The starting design, a minibinder of 76 residues, lay against bis(5'-nucleosyl)-tetraphosphatase [asymmetrical] with its first helix across several target loops and its second strand alongside a target strand. All structures and binding outcomes described here were computed, and no measured affinity supports them.

Target sequence: MPTKVSAIETSCGFILVNFDSILLLQYPQGHWSFPKGHVEEGDSDHHSTASRELSEETGITMVSVDESWSERTEYTFTRKGKQIPKQVYWYLAETDQLDVTLSHEHTNYLWLRFEEAEEQITFEQEKNLLRSAWDHLRAKGRIV

Starting binder sequence: MEKEVVVRIRASKENLKLASRFLKIVYVKRRAGEEAFDSARIIVGGQDGYILIIFTSEEALDLIREIFGDRIEIVQ

Predicted complex (target, then binder):
Amino acid sequence: MPTKVSAIETSCGFILVNFDSILLLQYPQGHWSFPKGHVEEGDSDHHSTASRELSEETGITMVSVDESWSERTEYTFTRKGKQIPKQVYWYLAETDQLDVTLSHEHTNYLWLRFEEAEEQITFEQEKNLLRSAWDHLRAKGRIV
Amino acid sequence: MEKEVVVRIRASKENLKLASRFLKIVYVKRRAGEEAFDSARIIVGGQDGYILIIFTSEEALDLIREIFGDRIEIVQ
């Protein structure tokens, strides 16, 4: 199975929950978002990318992935005057680990309940992503 | 009686395990319909390593004391 070869910059990430608390990271630019990172040549699939990046960024290694939910987001950003398209494949996972050891790249982290997480997230597209994941959890009886 | 109380606990490895246990118990209680725990929530974060628990009920405070003992500081 090939690592996805893409003309578009690709990252994978988790909406990661511990019961009803959600993990957000503060990125160096100051914005708050879910853990994610770029696909690398050694990754066997997008789940593996998300897991590797989570471990590298937070030290969290023991997760249980909800295989019945995934989403893809797409946006452009500017690098050296050029508009670069980017996509992120998002998965939903649970962990018992609240202990976070941040990589040097991130300045802070928070575990927040849904309402606080929704307010804390910087970008509206990612607030919508959280709402989608939460609606899924509610529909399967995981969250009231 | 909707005034929020905040307690603070140092975020050691041991206290984080207790916090995860607190989250589980509160999650179960909310699913069982115990309204005293509807507003109970936890904030874990920051490089300073604090755990904040926010709640509005005496029942939640009783549970916090049961789990964390004398490790808590009431902040608000």

On the binder's helix, Leu16 and Leu23 rested on target Asp99 and Leu98, respectively, while Lys24 and Tyr27 lay against target Phe19. Binder Lys13 and Arg30 formed salt bridges with target Asp99 and Asp20. On the binder's strand, Arg41 met target Arg113 and Glu116, Ile43 touched target Leu112, and Val44 and the nearby Gly46 paired with the backbone of target Trp111 and Tyr109. Each mutant was made from the current lead, the best design up to that point.

The first mutant changed binder alanine 19 to tyrosine, and predicted binding was greatly diminished. The alanine, in the helix, had only grazed target Leu98. Tyrosine packed against that leucine, but binder Arg31 lost target Val144, and binder Asp38 and Arg41 lost contacts with target Arg113. These distant losses suggest that the ring shifted the binder's seating.

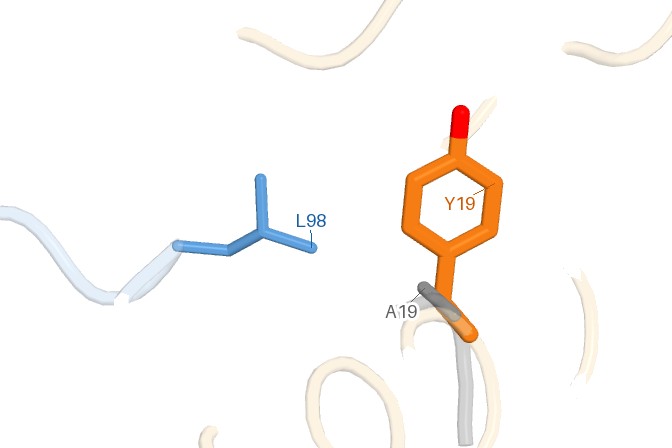
Binder alanine 19 (gray) changed to tyrosine (orange), with target Leu98 in blue. These views use one predicted model apiece and draw its polar contacts as dashes; the description keeps to bonds found in a majority of the models.

With binder alanine 40 changed to glycine, the target was predicted to be engaged less well than by the current lead. This loop residue kept its backbone hydrogen bond to target Arg113, so the contacts did not explain the decline. Glycine may have made the loop more flexible.

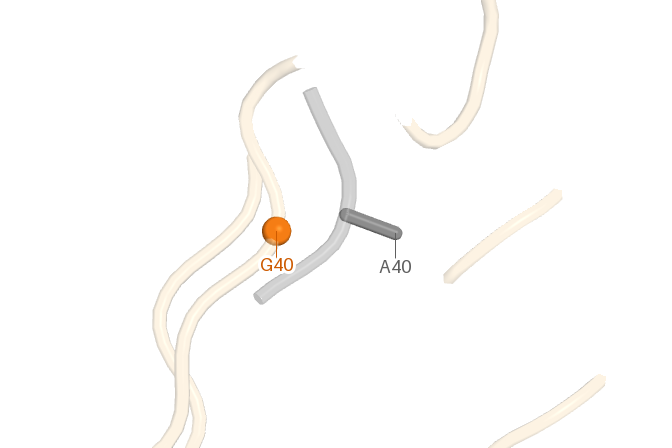
Binder alanine 40 to glycine, with no target residue near enough to be drawn.

Changing binder alanine 19 to lysine was a probable impairment, and a large one. No reliable binding arrangement emerged, leaving no new contacts to interpret. A long, charged side chain was plausibly a poor fit for the space beside hydrophobic target Leu98.

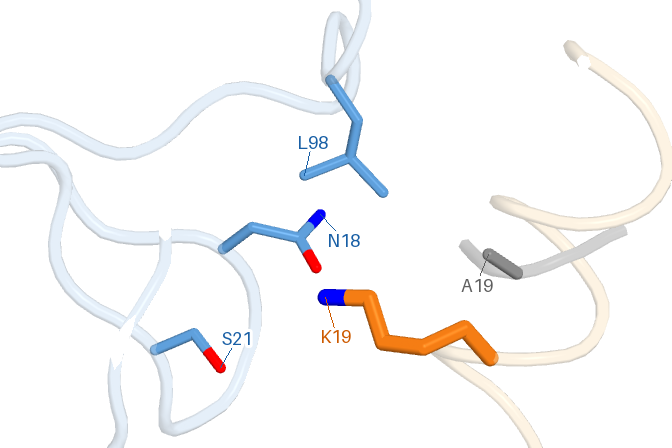
Binder alanine 19 to lysine, with target Asn18, Ser21 and Leu98.

In the mutant taking binder valine 44 to isoleucine, predicted binding was preserved. Both residues lay against target Trp111 and hydrogen-bonded to its backbone, although isoleucine touched target Leu98 in place of Tyr109. Either branched hydrophobic residue appeared to suit this strand position, and valine was retained.

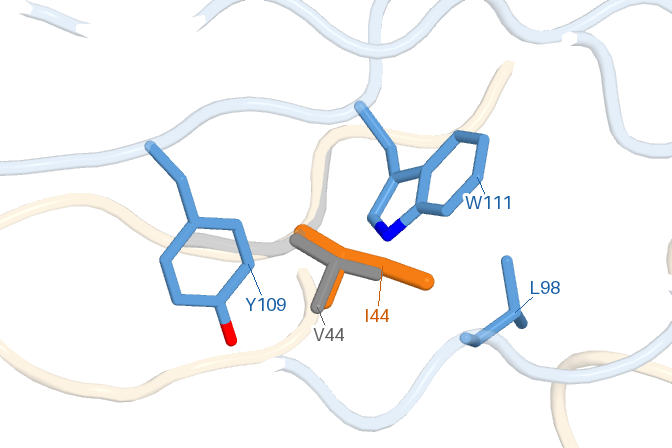
Binder valine 44 to isoleucine, with target Leu98, Tyr109 and Trp111.

With binder alanine 40 changed to valine, modelled engagement fell below that of the current lead. The backbone hydrogen bond to target Arg113 again survived, offering no explanation. Since both a smaller and a larger residue fared worse, alanine may have best suited the shape of the loop.

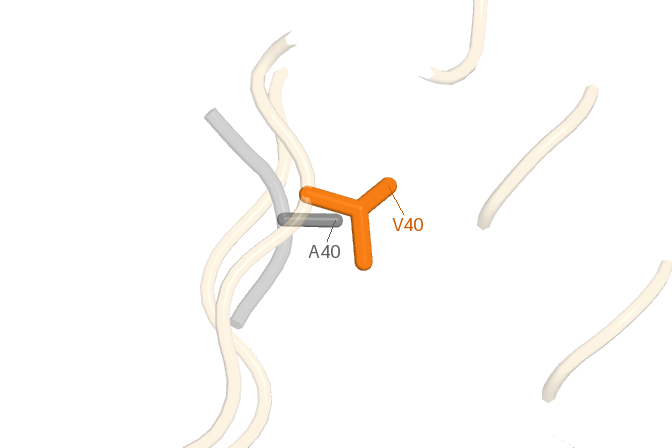
Binder alanine 40 to valine, with no target residue within drawing range.

The edit of binder isoleucine 42 to phenylalanine was predicted to impair binding. Isoleucine had made only glancing contact with target Ser21, Trp111 and Leu112, whereas the ring reached target Leu98. Firmer contact brought no benefit, perhaps because a rigid aromatic group crowded the place where the binder's strand met the target.

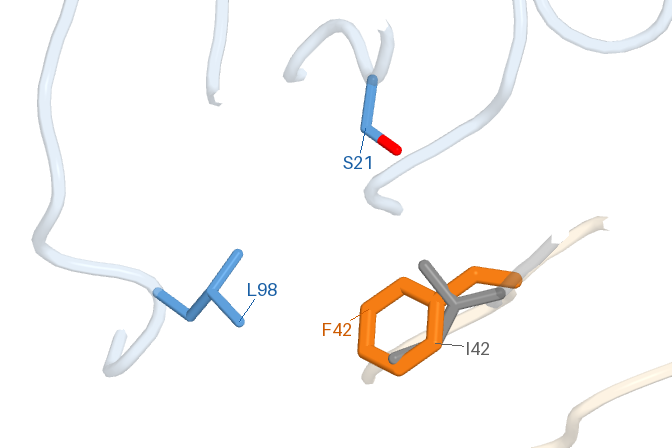
Binder isoleucine 42 to phenylalanine, with target Ser21 and Leu98.

Another mutant changed binder lysine 13 to methionine; computed binding was diminished. The salt bridge with target Asp99 gave way to a marginal contact. Methionine has much of lysine's length but no charge, which suggests that the positive charge was useful opposite this aspartate.

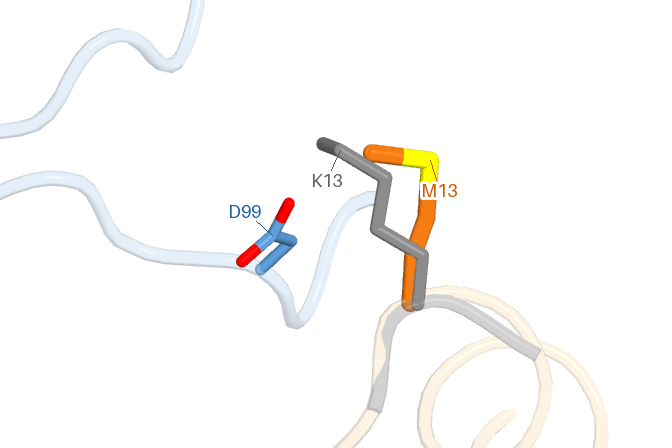
Binder lysine 13 to methionine, with target Asp99.

With binder glycine 45 changed to phenylalanine, the target was predicted to be engaged better than by the current lead. Glycine had scarcely met target Asn108, Tyr109 and Leu110, whereas phenylalanine settled onto Leu110. Binder Leu16 also gained contact with target Leu98, binder Ser20 gained a hydrogen bond to target Asn18, and the backbone bond to target Asn108 passed from binder Gly46 to Gln47. The ring probably covered exposed hydrophobic surface, and replacing a flexible glycine may also have steadied the strand. This mutant became the current lead.

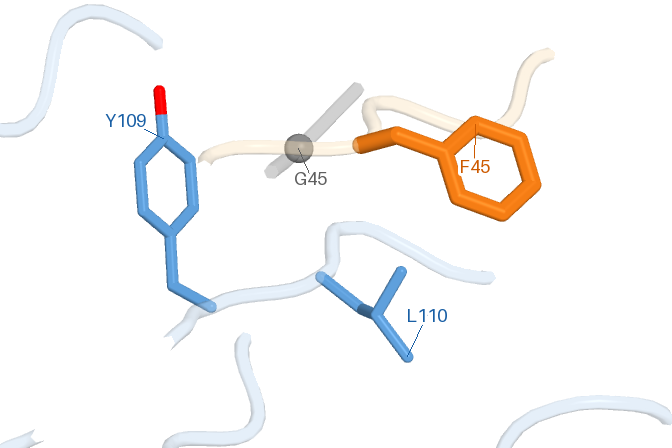
Binder glycine 45 to phenylalanine, with target Tyr109 and Leu110.

On that background, binder leucine 23 to tyrosine was a large predicted impairment. Leucine had contacted target Phe19 and Leu98; tyrosine kept the former but exchanged the latter for a hydrogen bond to target Asp20. Binder Ser20 lost its hold on target Asn18 and Leu98, and binder Arg31 parted from target Val144. The new polar bond apparently could not repay the disturbance of a close hydrophobic fit.

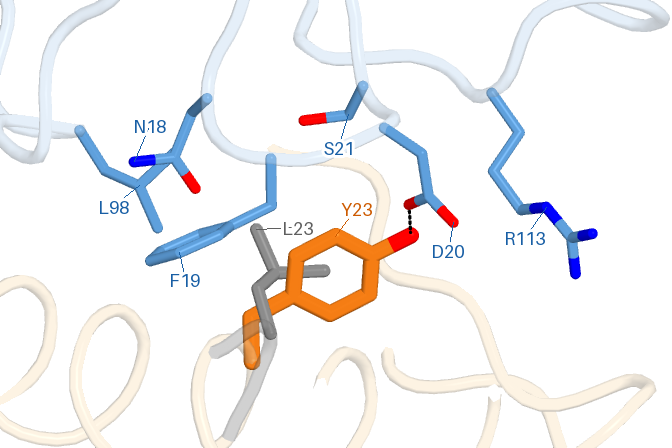
Binder leucine 23 to tyrosine, with target residues including Asn18, Phe19, Asp20 and Leu98.

The mutant changing binder leucine 16 to phenylalanine showed diminished binding in the prediction. The ring touched target Leu98 and Asp99, as leucine had, but binder Ser20 was parted from target Asn18 and Leu98. The extra bulk may have displaced this serine, which lay one helical turn away.

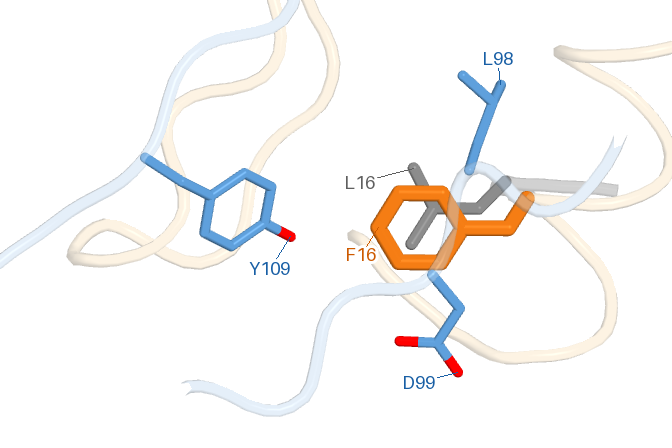
Binder leucine 16 to phenylalanine, with target Leu98, Asp99 and Tyr109.

With binder arginine 41 changed to histidine, computed engagement surpassed that of the current lead. Histidine stayed against target Arg113 and replaced the salt bridge to target Glu116 with a hydrogen bond, while binder Ile43 gained contact with that glutamate. Target Arg113 lost its bonds to the backbone of binder Asp38 and Ala40, but it also no longer lay close to the like charge of binder Arg30. Relief of repulsion around this target arginine plausibly outweighed the lost bonds. His41 was carried forward with Phe45.

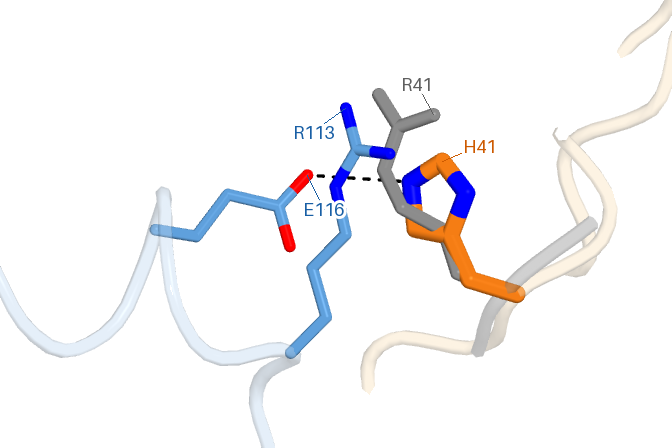
Binder arginine 41 to histidine, with target Arg113 and Glu116.

Binder lysine 24 to glutamate was predicted to make little difference. Both side chains leaned on target Phe19, presumably through their methylene groups, which would explain why reversing the charge was tolerated. The current lead kept its lysine.

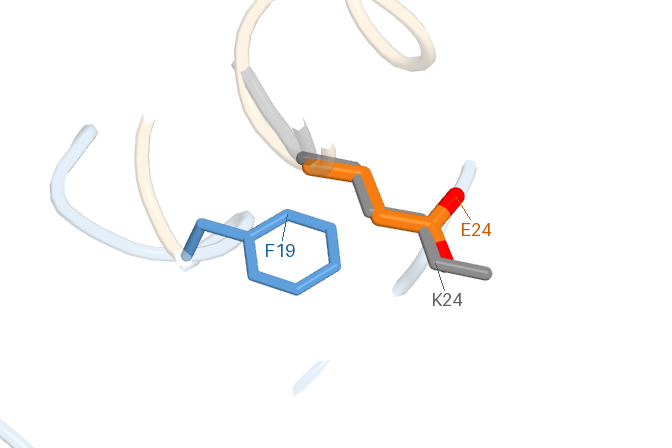
Binder lysine 24 to glutamate, with target Phe19.

In the mutant taking binder alanine 19 to valine, expected binding was diminished. Valine made fuller contact with target Leu98, but binder Leu23 lost that same leucine, and binder Ser20 lost a hydrogen bond to the backbone of target Asp96. Even a modest enlargement seemed to hold neighbouring helix residues away from their partners.

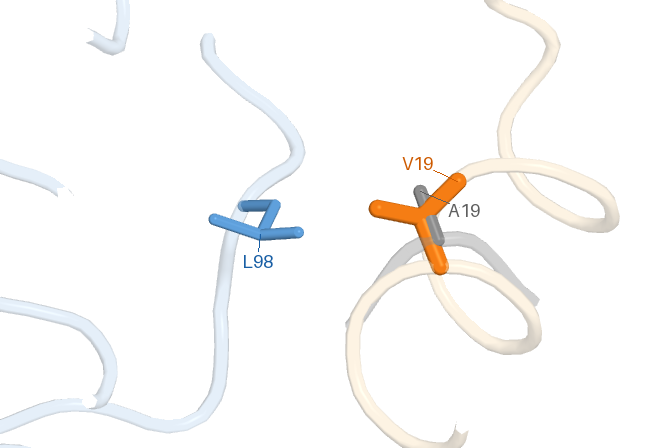
Binder alanine 19 to valine, with target Leu98.

With binder serine 20 changed to lysine, the target was predicted to be engaged far less well than by the current lead. Serine had hydrogen-bonded to target Asn18 and the backbone of Asp96 while touching Leu98. Lysine merely lay against target Asp96, and binder Leu16 lost contact with target Leu98. The short hydroxyl side chain apparently fitted a confined polar site that a long amine could not use.

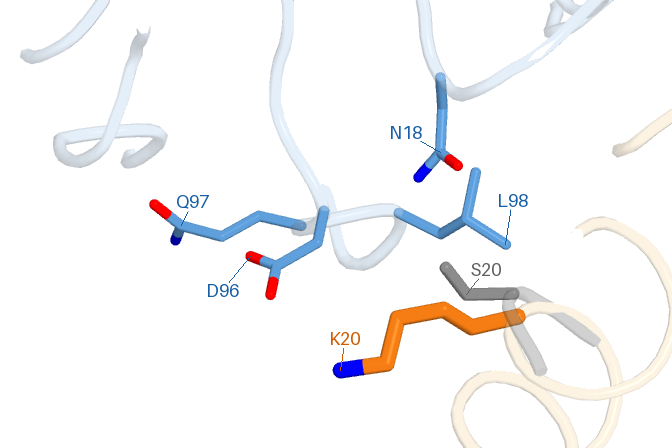
Binder serine 20 to lysine, with target Asn18, Asp96, Gln97 and Leu98.

Changing binder leucine 16 to arginine was a probable impairment. Arginine maintained the contacts with target Leu98 and Asp99 and added a salt bridge to the latter, while binder Val44 lost contact with target Tyr109. Taken with the phenylalanine result, this suggested that leucine's compact hydrophobic shape mattered more here than an added charge pair.

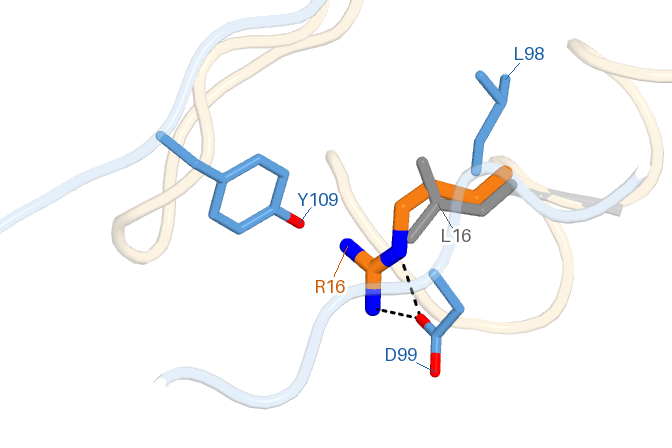
Binder leucine 16 to arginine, with target Leu98, Asp99 and Tyr109.

A further mutant changed binder arginine 30 to lysine; modelled binding was preserved. The salt bridge with target Asp20 persisted, implying that either positive side chain could serve at this point on the helix. Arginine remained in the current lead.

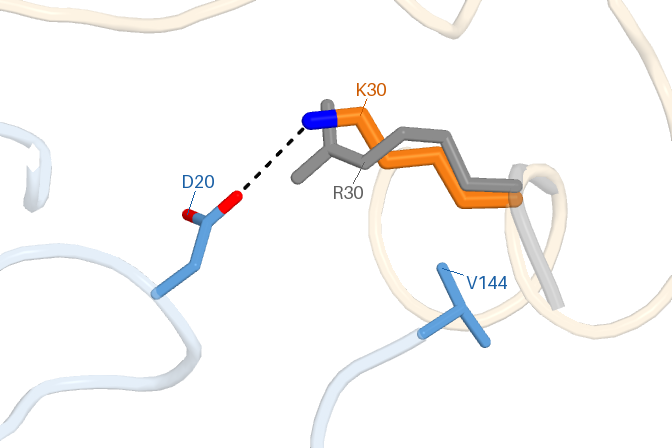
Binder arginine 30 to lysine, with target Asp20 and Val144.

With binder alanine 19 changed to phenylalanine, predicted engagement fell far below that of the current lead. The ring pressed on target Leu98, which alanine had only brushed, but binder Ser20 lost its hydrogen bonds to target Asn18 and Asp96. Target Arg113 left binder His41, regained its bonds to the binder's loop and again approached binder Arg30. Because phenylalanine lacks tyrosine's hydroxyl and also fared badly, size was the likeliest fault shared by the substitutions at this position.

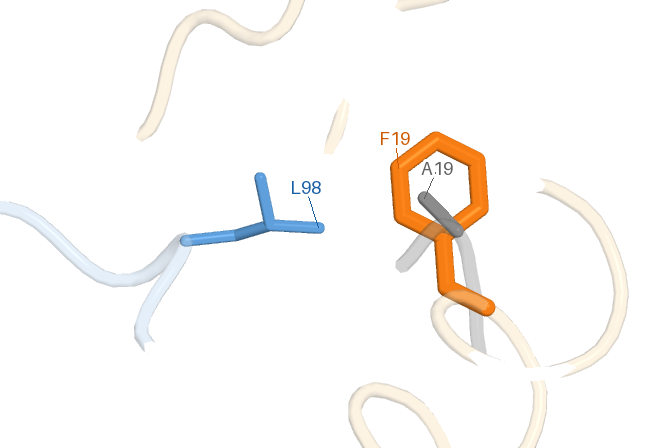
Binder alanine 19 to phenylalanine, with target Leu98.

The edit of binder histidine 41 to phenylalanine was computed to be roughly neutral. The new ring still rested on target Arg113, although target Glu116 lost both the hydrogen bond and its contact with binder Ile43. Those interactions therefore seemed dispensable, consistent with histidine's advantage having come from placing a largely uncharged ring beside the target arginine. Histidine was kept.

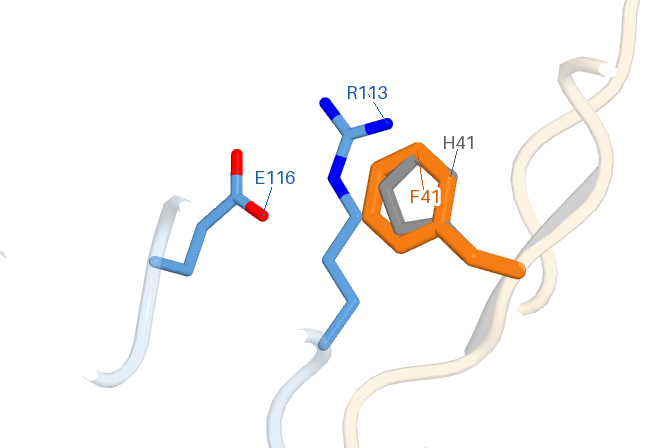
Binder histidine 41 to phenylalanine, with target Arg113 and Glu116.

The best design overall combined glycine 45 to phenylalanine with arginine 41 to histidine. It was predicted to bind far better than the starting design, and its interface was modelled with confidence.

Final binder sequence: MEKEVVVRIRASKENLKLASRFLKIVYVKRRAGEEAFDSAHIIVFGQDGYILIIFTSEEALDLIREIFGDRIEIVQ

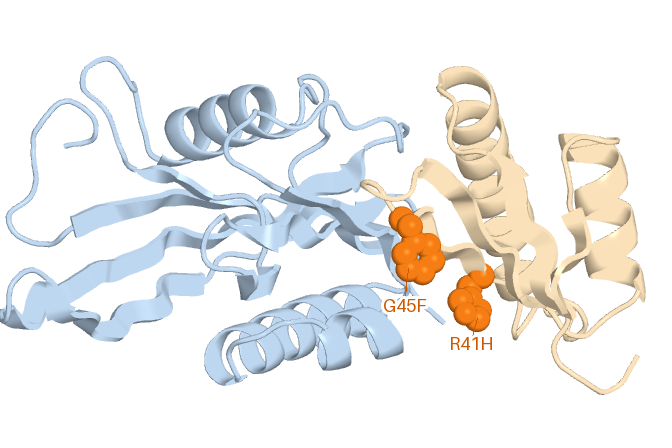
The whole final complex, with the target in pale blue, the binder in pale orange, and the edited side chains His41 and Phe45 as orange spheres.

Taken together, the predictions favoured a binder that paired its backbone with target Tyr109 and Trp111 and covered the adjoining hydrophobic surface. Along the binder's strand, this meant phenylalanine at position 45 over target Leu110, valine or isoleucine at 44, and isoleucine rather than phenylalanine at 42. At binder position 41, beside target Arg113, histidine was preferred to arginine and phenylalanine served about as well, while alanine suited the loop at 40.

Along the binder's helix, the predictions favoured a close fit around target Leu98, with leucines at 16 and 23, a small alanine at 19, and serine at 20 to bond with target Asn18 and Asp96. Positive side chains at binder positions 13 and 30 suited target Asp99 and Asp20, whereas position 24 tolerated either charge. Binder Tyr27, Arg31 and Ile43 also lay in the interface, but their preferences went untested. The main thing to avoid was added bulk at binder positions 16, 19, 20 and 23, where larger residues cost contacts elsewhere and lowered predicted binding even when they made new contacts of their own.